Target, an M67 family metallopeptidase from an Alphaproteobacteria bacterium: MTVSAVSLAAADLAALARAAEETFPDEACAILEGTVTGTVVQVERVHLAPNVAADRRLAFEVDPRVLLRLHRELRGTPRDIVGVWHSHPDGNATPSATDFARTYDPSLAWIITGVTGAGATASRAFRVDSVAFAEVALTERRS

Starting binder, a nanobody: DVQLVESGGGLVQPGGSLRLSCAASESISRINMMAWYRQGPGEQRELVAVIYSTGIAFYADSVKGRFTISRDNAKNMVYLLMSNLRPEDTAVYYCNRLLKGPWGQGTQVTVSS

Modelled complex:
């Protein structure tokens, strides 16, 4: 199934932007929980996670305890881990290298938020194909 | 790219033990977290255990006390020692860096009386 869009609540996107700003100049990260409807990834909950990478300005690694808890909580429900969010402290909301695509799980959608000392800039969504990230639509849901 | 090859699976009786191995194509000494995942029939792939470069490990509640993850950085190996196996542990087991792909072929563990 080829993802065409990622949808999340406007409030969740705003919370991610704030997390990026609060974590600057380190990369922030989060796990995206939700469902897939047709070709749309529906993000329903956002789980901010500590970045446990050795050099958090240049990389992110999600604290595995967040993933362990979520797999337990979501087992037997219709919801799953559907994606990953992280911030780029260089202000660029695009993947920085093609090896992200080679090393990232292709079943997950990605949201990247650019951030600088002046604040969050833009958020963009991607799917992983065999050699690169391919941008997809990012839609905000209003309540 | 780090290529990862899983082995050591097989058919085992409930209560039995298996040791899974994961051979890496490159040095793992600089990789902070290595992990084992599993995917049962008709299920999503789930995280089972994680080991840090320091040797500190975390486990899913379903396997805590029964499974032990370890790593040998000199040999570029990661292991999963599984004991007191149960039918619900039946799955294809995969190793990887946390949240990374692509996935290898995995190694099948079948627990059946």
């Amino acid at each position: 199934m080829t993802v065409s869009a990622v949808s999340l609540a406007a409030a969740d996107l705003a919370a991610l932007a704030r997390a990026a700003e609060e974590t600057f100049p380190d990369e922030a990260c989060a796990i995206l929980e939700g469902t897939v409807t047709g070709t749309v990834v529906q993000v329903e909950r956002v789980h901010l996670a500590p970045n446990v990478a050795a050099d958090r300005r240049l990389a992110f690694e999600v604290d595995p305890r967040v993933l362990l808890r979520l797999h337990r909580e979501l087992r037997g429900t219709p919801r799953d881990i559907v994606g990953v969010w992280h911030s780029h402290p260089d202000g660029n909301a695009t993947p920085s290298a093609t090896d992200f695509a080679r090393t990232y799980d292709p079943s997950l959608a990605w949201i990247i938020t650019g951030v600088t000392g002046a604040g969050a800039t833009a958020s963009r969504a991607f799917r992983v194909d065999s050699v690169a990230f391919a941008e997809v639509a990012l839609t905000e849901r209003r309540s | 790219d780090v290529q990862l090859v899983e082995s050591g699976g097989g058919l085992v009786q409930p209560g039995g033990s298996l040791r899974l191995s994961c051979a890496a194509s490159e040095s793992i000494s600089r990789i902070n977290m290595m992990a084992w995942y599993r995917q049962g029939p008709g299920e999503q792939r789930e995280l089972v255990a994680v080991i840090y470069s320091t040797g500190i490990a975390f486990y899913a509640d379903s396997v805590k006390g029964r499974f032990t993850i370890s790593r040998d950085n000199a040999k570029n190996m990661v292991y999963l020692l599984m004991s007191n196996l149960r039918p619900e542990d039946t799955a294809v087991y995969y190793c990887n860096r946390l949240l990374k792909g692509p996935w290898g072929q995995g190694t099948q563990v079948t627990v059946s009386s």

The site centred on a target helix presenting hydrophobic P64, L67 and L68, followed by H71 and R72. Beside it lay two target loop segments, F60 to V62 and R102 to L108. The nanobody's CDR2 and framework covered the helix, CDR1 reached target V52 and E61, and CDR3 bridged the helix and both loops.

The structures and outcomes were all computed, with predictions rather than assays deciding each comparison. Numbering is sequential along each chain, not by antibody convention. Every replacement was made in the baseline, the best binder up to that round.

## Round 1: V50W

This round examined V50W in CDR2, and predicted binding was greatly diminished. The valine had rested against target P64, whereas the tryptophan variant could not be placed reliably on the target. Probably the space against the helix was too small for an indole ring.

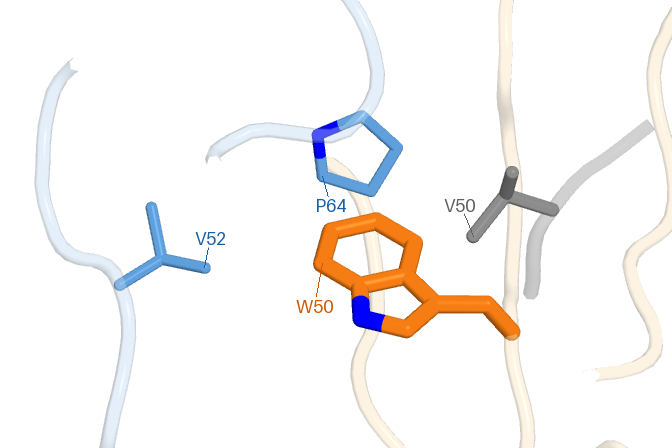
V50W is shown near target V52 and P64, with the old side chain gray, the new one orange and target residues blue. Throughout, dashed lines are the polar contacts of just the one model drawn; the text counts only contacts that most of the models share.

## Round 2: L99K

L99K in CDR3 was predicted to underperform the baseline badly. The leucine had sat among target V62, L67 and V84, and with lysine no convincing complex emerged. Burying a charge in that hydrophobic patch was the likely cost.

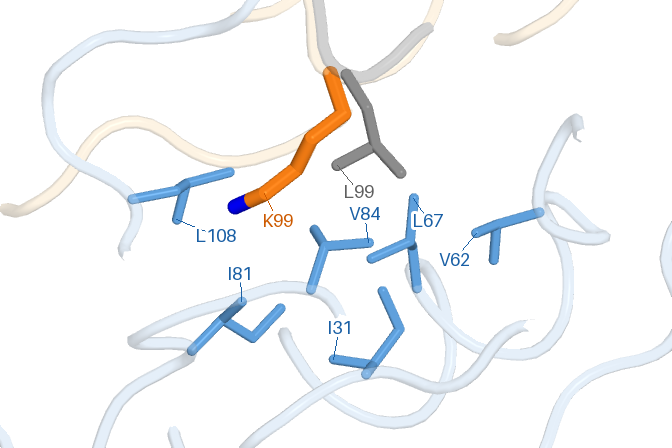
L99K is laid onto the earlier pose, near target V62, L67 and V84.

## Round 3: N32S

Carrying N32S in CDR1, the nanobody was predicted to bind more weakly. The asparagine had hydrogen-bonded to target E61 and the backbone of target V52. Serine still touched E61 but made neither bond, presumably for lack of reach. The framework also lost contacts with target H71.

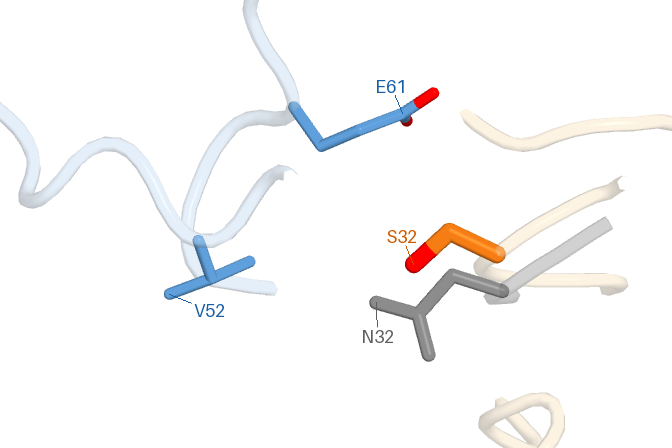
N32S is shown with target V52 and E61.

## Round 4: R30S

For R30S in CDR1, predicted binding was up, and this became the baseline. Neither arginine nor serine made steady contact with the target, so the contacts did not explain the gain.

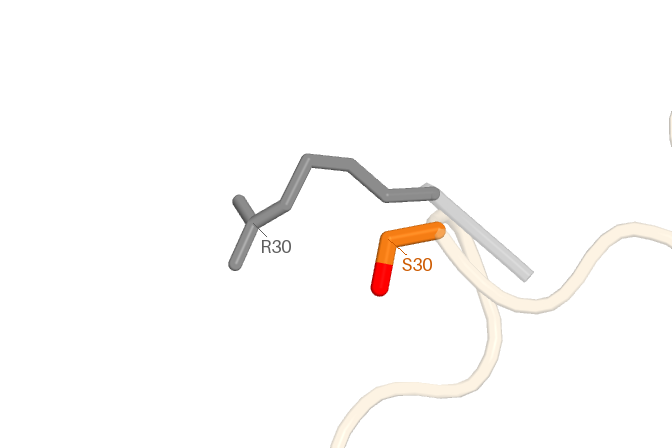
R30S is shown with no target residue close enough to draw.

## Round 5: L98F and G101E

The expected effect of L98F with G101E, both in CDR3, was strongly detrimental. Leucine had lain against target P64 and L67, while phenylalanine met L67 and Y104. Glycine had skimmed the target's R102 to D105 stretch, where glutamate found no steady partner. The binder shifted, and its M33 lost target E61 and P64. Either replacement could have been responsible.

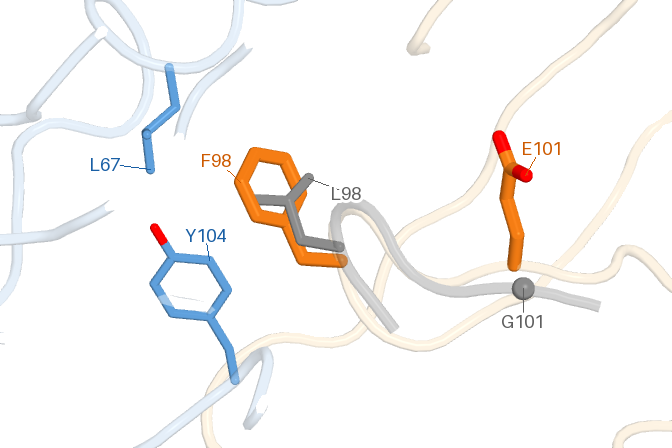
L98F and G101E are shown with target L67 and Y104, the old binder laid onto the new pose.

## Round 6: L98I

Where L98I was made, predicted affinity climbed, and the replacement was kept. Isoleucine only grazed target V62, P64 and L67, but its neighbours gained: binder L99 formed a main-chain hydrogen bond with target D105, and binder K100 settled against target Y104. The β-branched side chain may have helped by adjusting the shape of CDR3.

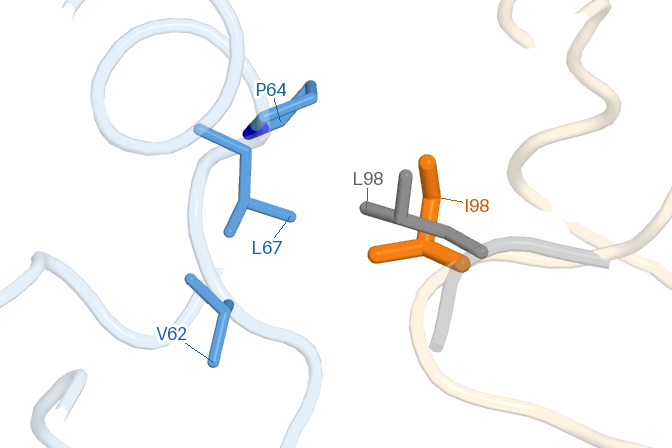
L98I is shown with target V62, P64 and L67.

## Round 7: M33Q and K100P

Next came M33Q in CDR1 with K100P in CDR3. Predicted binding was greatly enhanced, and both were carried forward.

Methionine had leaned on target V52, E61 and P64; glutamine instead hydrogen-bonded to the backbone of target V62. Lysine had lain along target T103 and Y104; proline nestled against D105 and L108, its backbone hydrogen-bonding to target R102 and the D105 main chain. Binder Q44 also gained bonds to the target backbone at G76 and T77. Proline may have stiffened CDR3 in a suitable shape, though this round could not divide the credit.

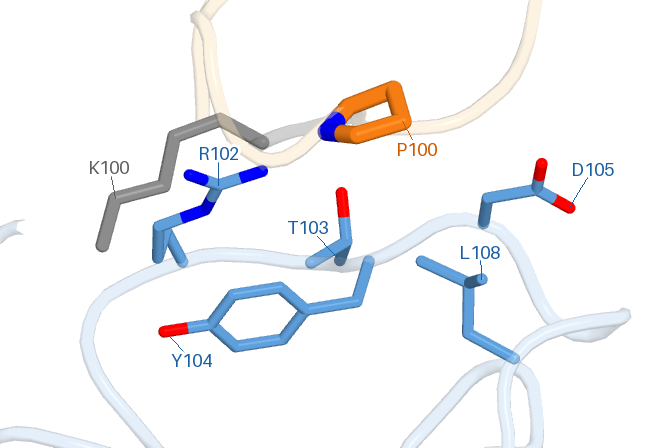
K100P is shown with target R102 through D105 and L108.

## Round 8: F58V and P100K

F58V in CDR2 with P100K fell far short of the baseline in predicted binding. Valine kept target P64 but exchanged R65 for L68. The restored lysine touched target R102 and T103 and bonded to the A101 backbone, giving up proline's hold on D105 and L108. That loss plausibly mattered, although the two replacements were not separated.

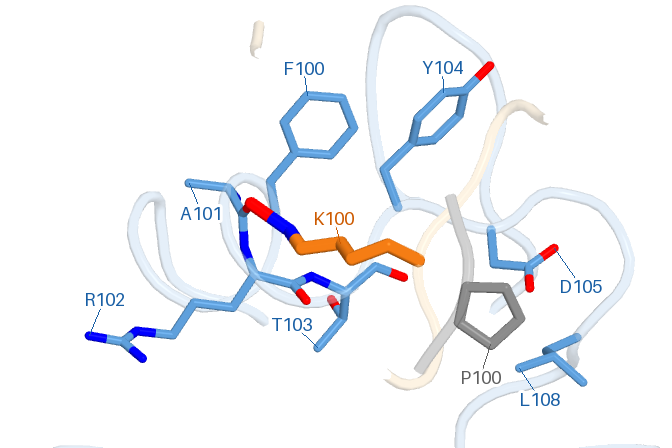
P100K is shown with target F100 through D105 and L108.

## Round 9: G101E

With G101E alone, the nanobody was predicted to be a far weaker binder. Glycine had just brushed the target's R102 to D105 stretch, and the variant had no dependable binding mode. On this baseline, then, glutamate was harmful without L98F. Crowding, repulsion from target D105 or a need for glycine's backbone freedom could each account for it.

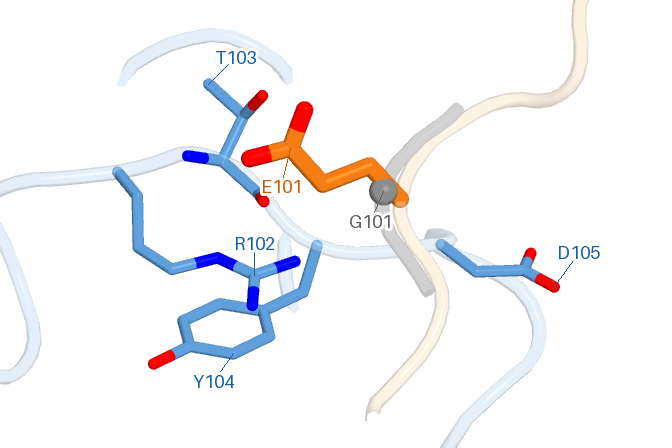
G101E is laid onto the earlier pose, beside target R102 through D105.

## Round 10: P100T

For P100T, predicted binding was sharply down. Threonine made only glancing contact with the target loop, losing proline's hydrogen bonds to R102 and D105 and its fit against L108. This single replacement showed that the proline mattered in its own right, perhaps because its ring set the backbone geometry.

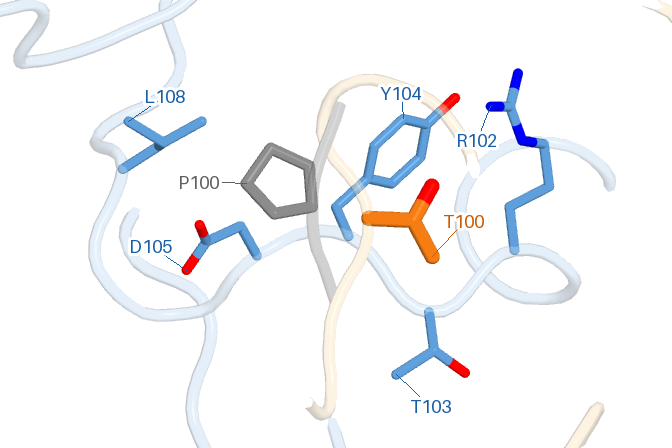
P100T is shown with target R102 through D105 and L108.

## Round 11: F58W and P100I

The computed effect of F58W with P100I on affinity was severely detrimental. Tryptophan retained target R65 but lost P64. Isoleucine lay against target R102 and Y104, without proline's hydrogen bonds. Hydrophobicity alone seemed a poor substitute for the ring, though the tryptophan may have shared the blame.

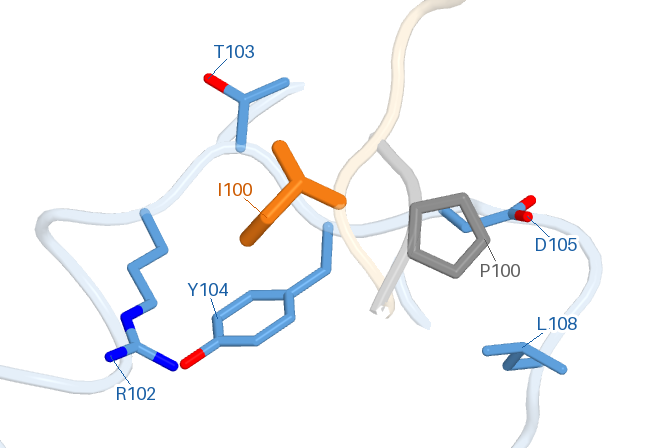
P100I is shown with target R102 through D105 and L108.

## Round 12: Q33Y and L99Y

Where Q33Y and L99Y were made, predicted affinity dropped steeply. Binder Y33 covered target V52, E61 and P64 but lacked glutamine's bond to the V62 backbone. Binder Y99 kept target V62 and V84 and reached L108, while losing F60 and the backbone bond to R102. Each tyrosine cost a hydrogen bond, and either could explain the drop.

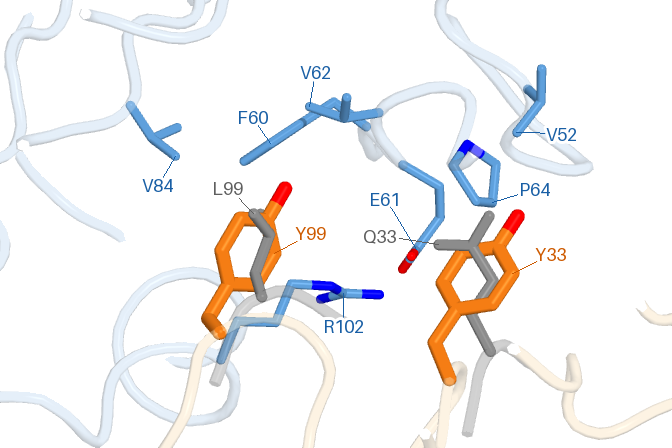
L99Y and Q33Y are shown with target V52, F60 through V62, P64, V84 and R102.

## Round 13: F58Q

This round tested F58Q. Predicted binding was essentially unaffected, and the baseline kept phenylalanine. The ring had rested on target P64 and R65, which glutamine scarcely reached, so that aromatic contact apparently contributed little. This pointed towards position 100 in rounds 8 and 11, without clearing valine or tryptophan at 58.

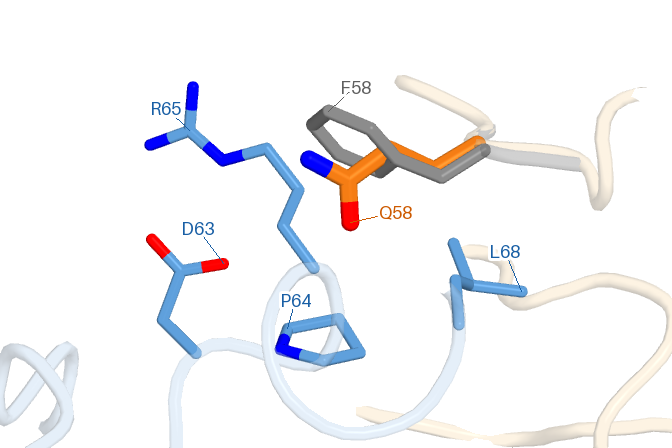
F58Q is shown with target D63, P64, R65 and L68.

## Round 14: Q33R

Q33R was predicted to underperform the baseline by a wide margin. Glutamine had bonded to the target V62 backbone, whereas the arginine variant gave no trustworthy complex. Despite the nearby acidic target E61, arginine was probably too large for this spot.

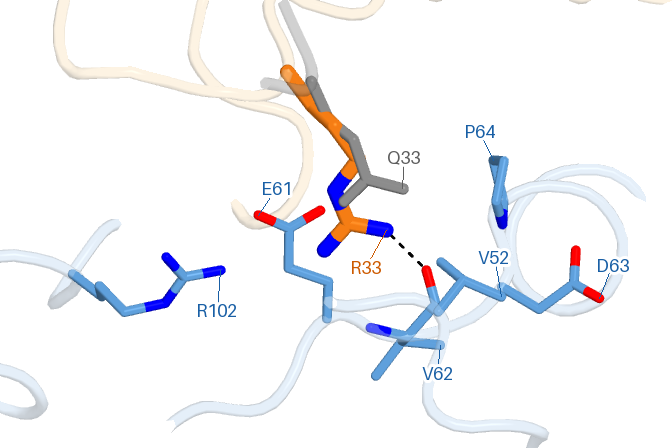
Q33R is shown with target V52, E61 through P64 and R102.

## Round 15: Q33N

Carrying Q33N, the nanobody was expected to bind far more weakly. Asparagine offered the same amide on a chain one methylene shorter, and it bonded to target E61 instead of the V62 backbone. Together with the arginine result, this suggested that position 33 needed a particular reach as well as polarity.

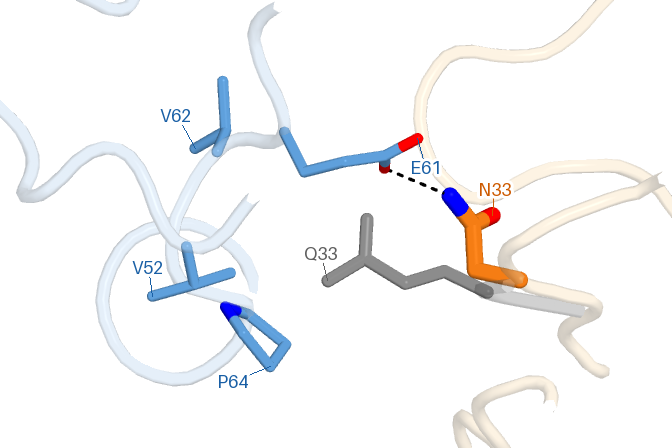
Q33N is shown with target V52, E61, V62 and P64.

## Round 16: Y52V and P102N

For Y52V in CDR2 with P102N in CDR3, modelled binding was far down. The binder's tyrosine had contacted target V52 and P64, and its proline target T103. Neither new residue held a steady contact, and binder D1 and N32 lost their hydrogen bonds to target T103 and E61, respectively. The damage could not be assigned to one replacement.

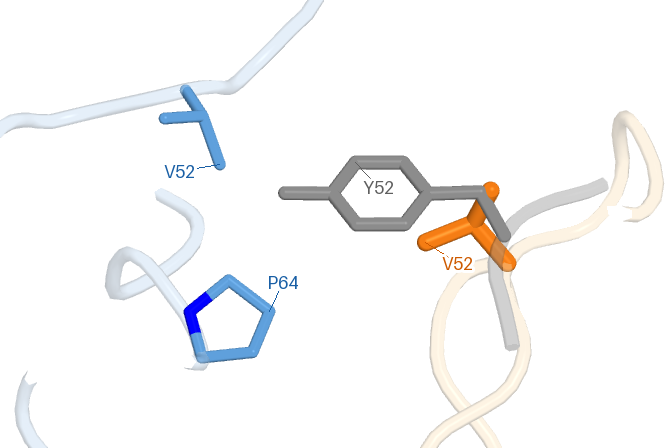
The binder's Y52V is shown with target V52 and P64.

## Round 17: P100N

The predicted effect of P100N on affinity was detrimental, though less so than threonine's. Asparagine lost proline's contacts with target D105 and L108 but hydrogen-bonded to R102 and the T103 backbone. Binder I98, L99 and G101 also gained backbone bonds to that loop, which may have partly compensated.

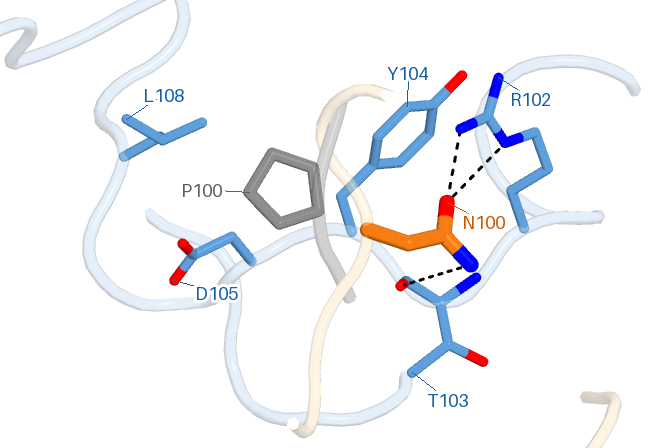
P100N is shown with target R102 through D105 and L108.

## What the predictions favored

The best design came from round 7 and carried R30S, M33Q, L98I and K100P. It was predicted to bind far better than the start, through a confidently modelled interface.

Final sequence: DVQLVESGGGLVQPGGSLRLSCAASESISSINQMAWYRQGPGEQRELVAVIYSTGIAFYADSVKGRFTISRDNAKNMVYLLMSNLRPEDTAVYYCNRILPGPWGQGTQVTVSS

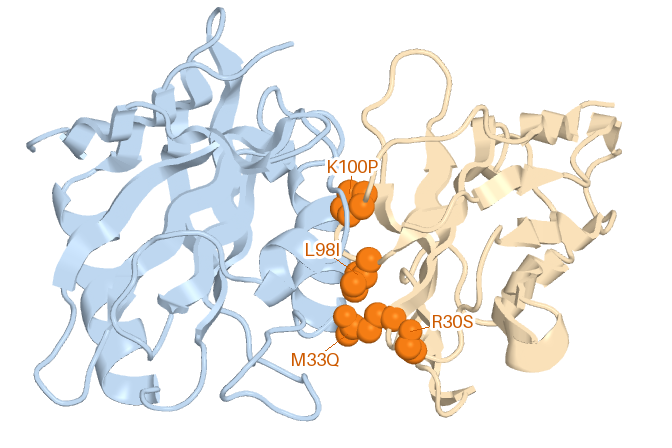
The final complex is shown with the target pale blue, the binder pale orange and side chains that differ from the start as orange spheres.

Around the target helix, the predictions favored modestly sized hydrophobic residues on the binder: V50 against P64, I98 beside P64 and L67, and L99 in the adjoining patch of F60, V62 and V84. Binder Y52 also covered P64, but was never replaced alone. Framework Q44, E46, L47 and D61 extended the interface and went untested.

At the target loops, they favored well-placed hydrogen bonds: binder N32 to E61, Q33 to the V62 backbone, and the backbone of P100 to R102 and D105, with glycine retained at 101. Binder position 58 tolerated glutamine, and serine was preferred to arginine at 30 for no visible reason.

The changes to avoid were great bulk at 50, lysine at 99, glutamate at 101, a shorter side chain at 32, a shorter or larger one in place of Q33, and loss of the proline at 100.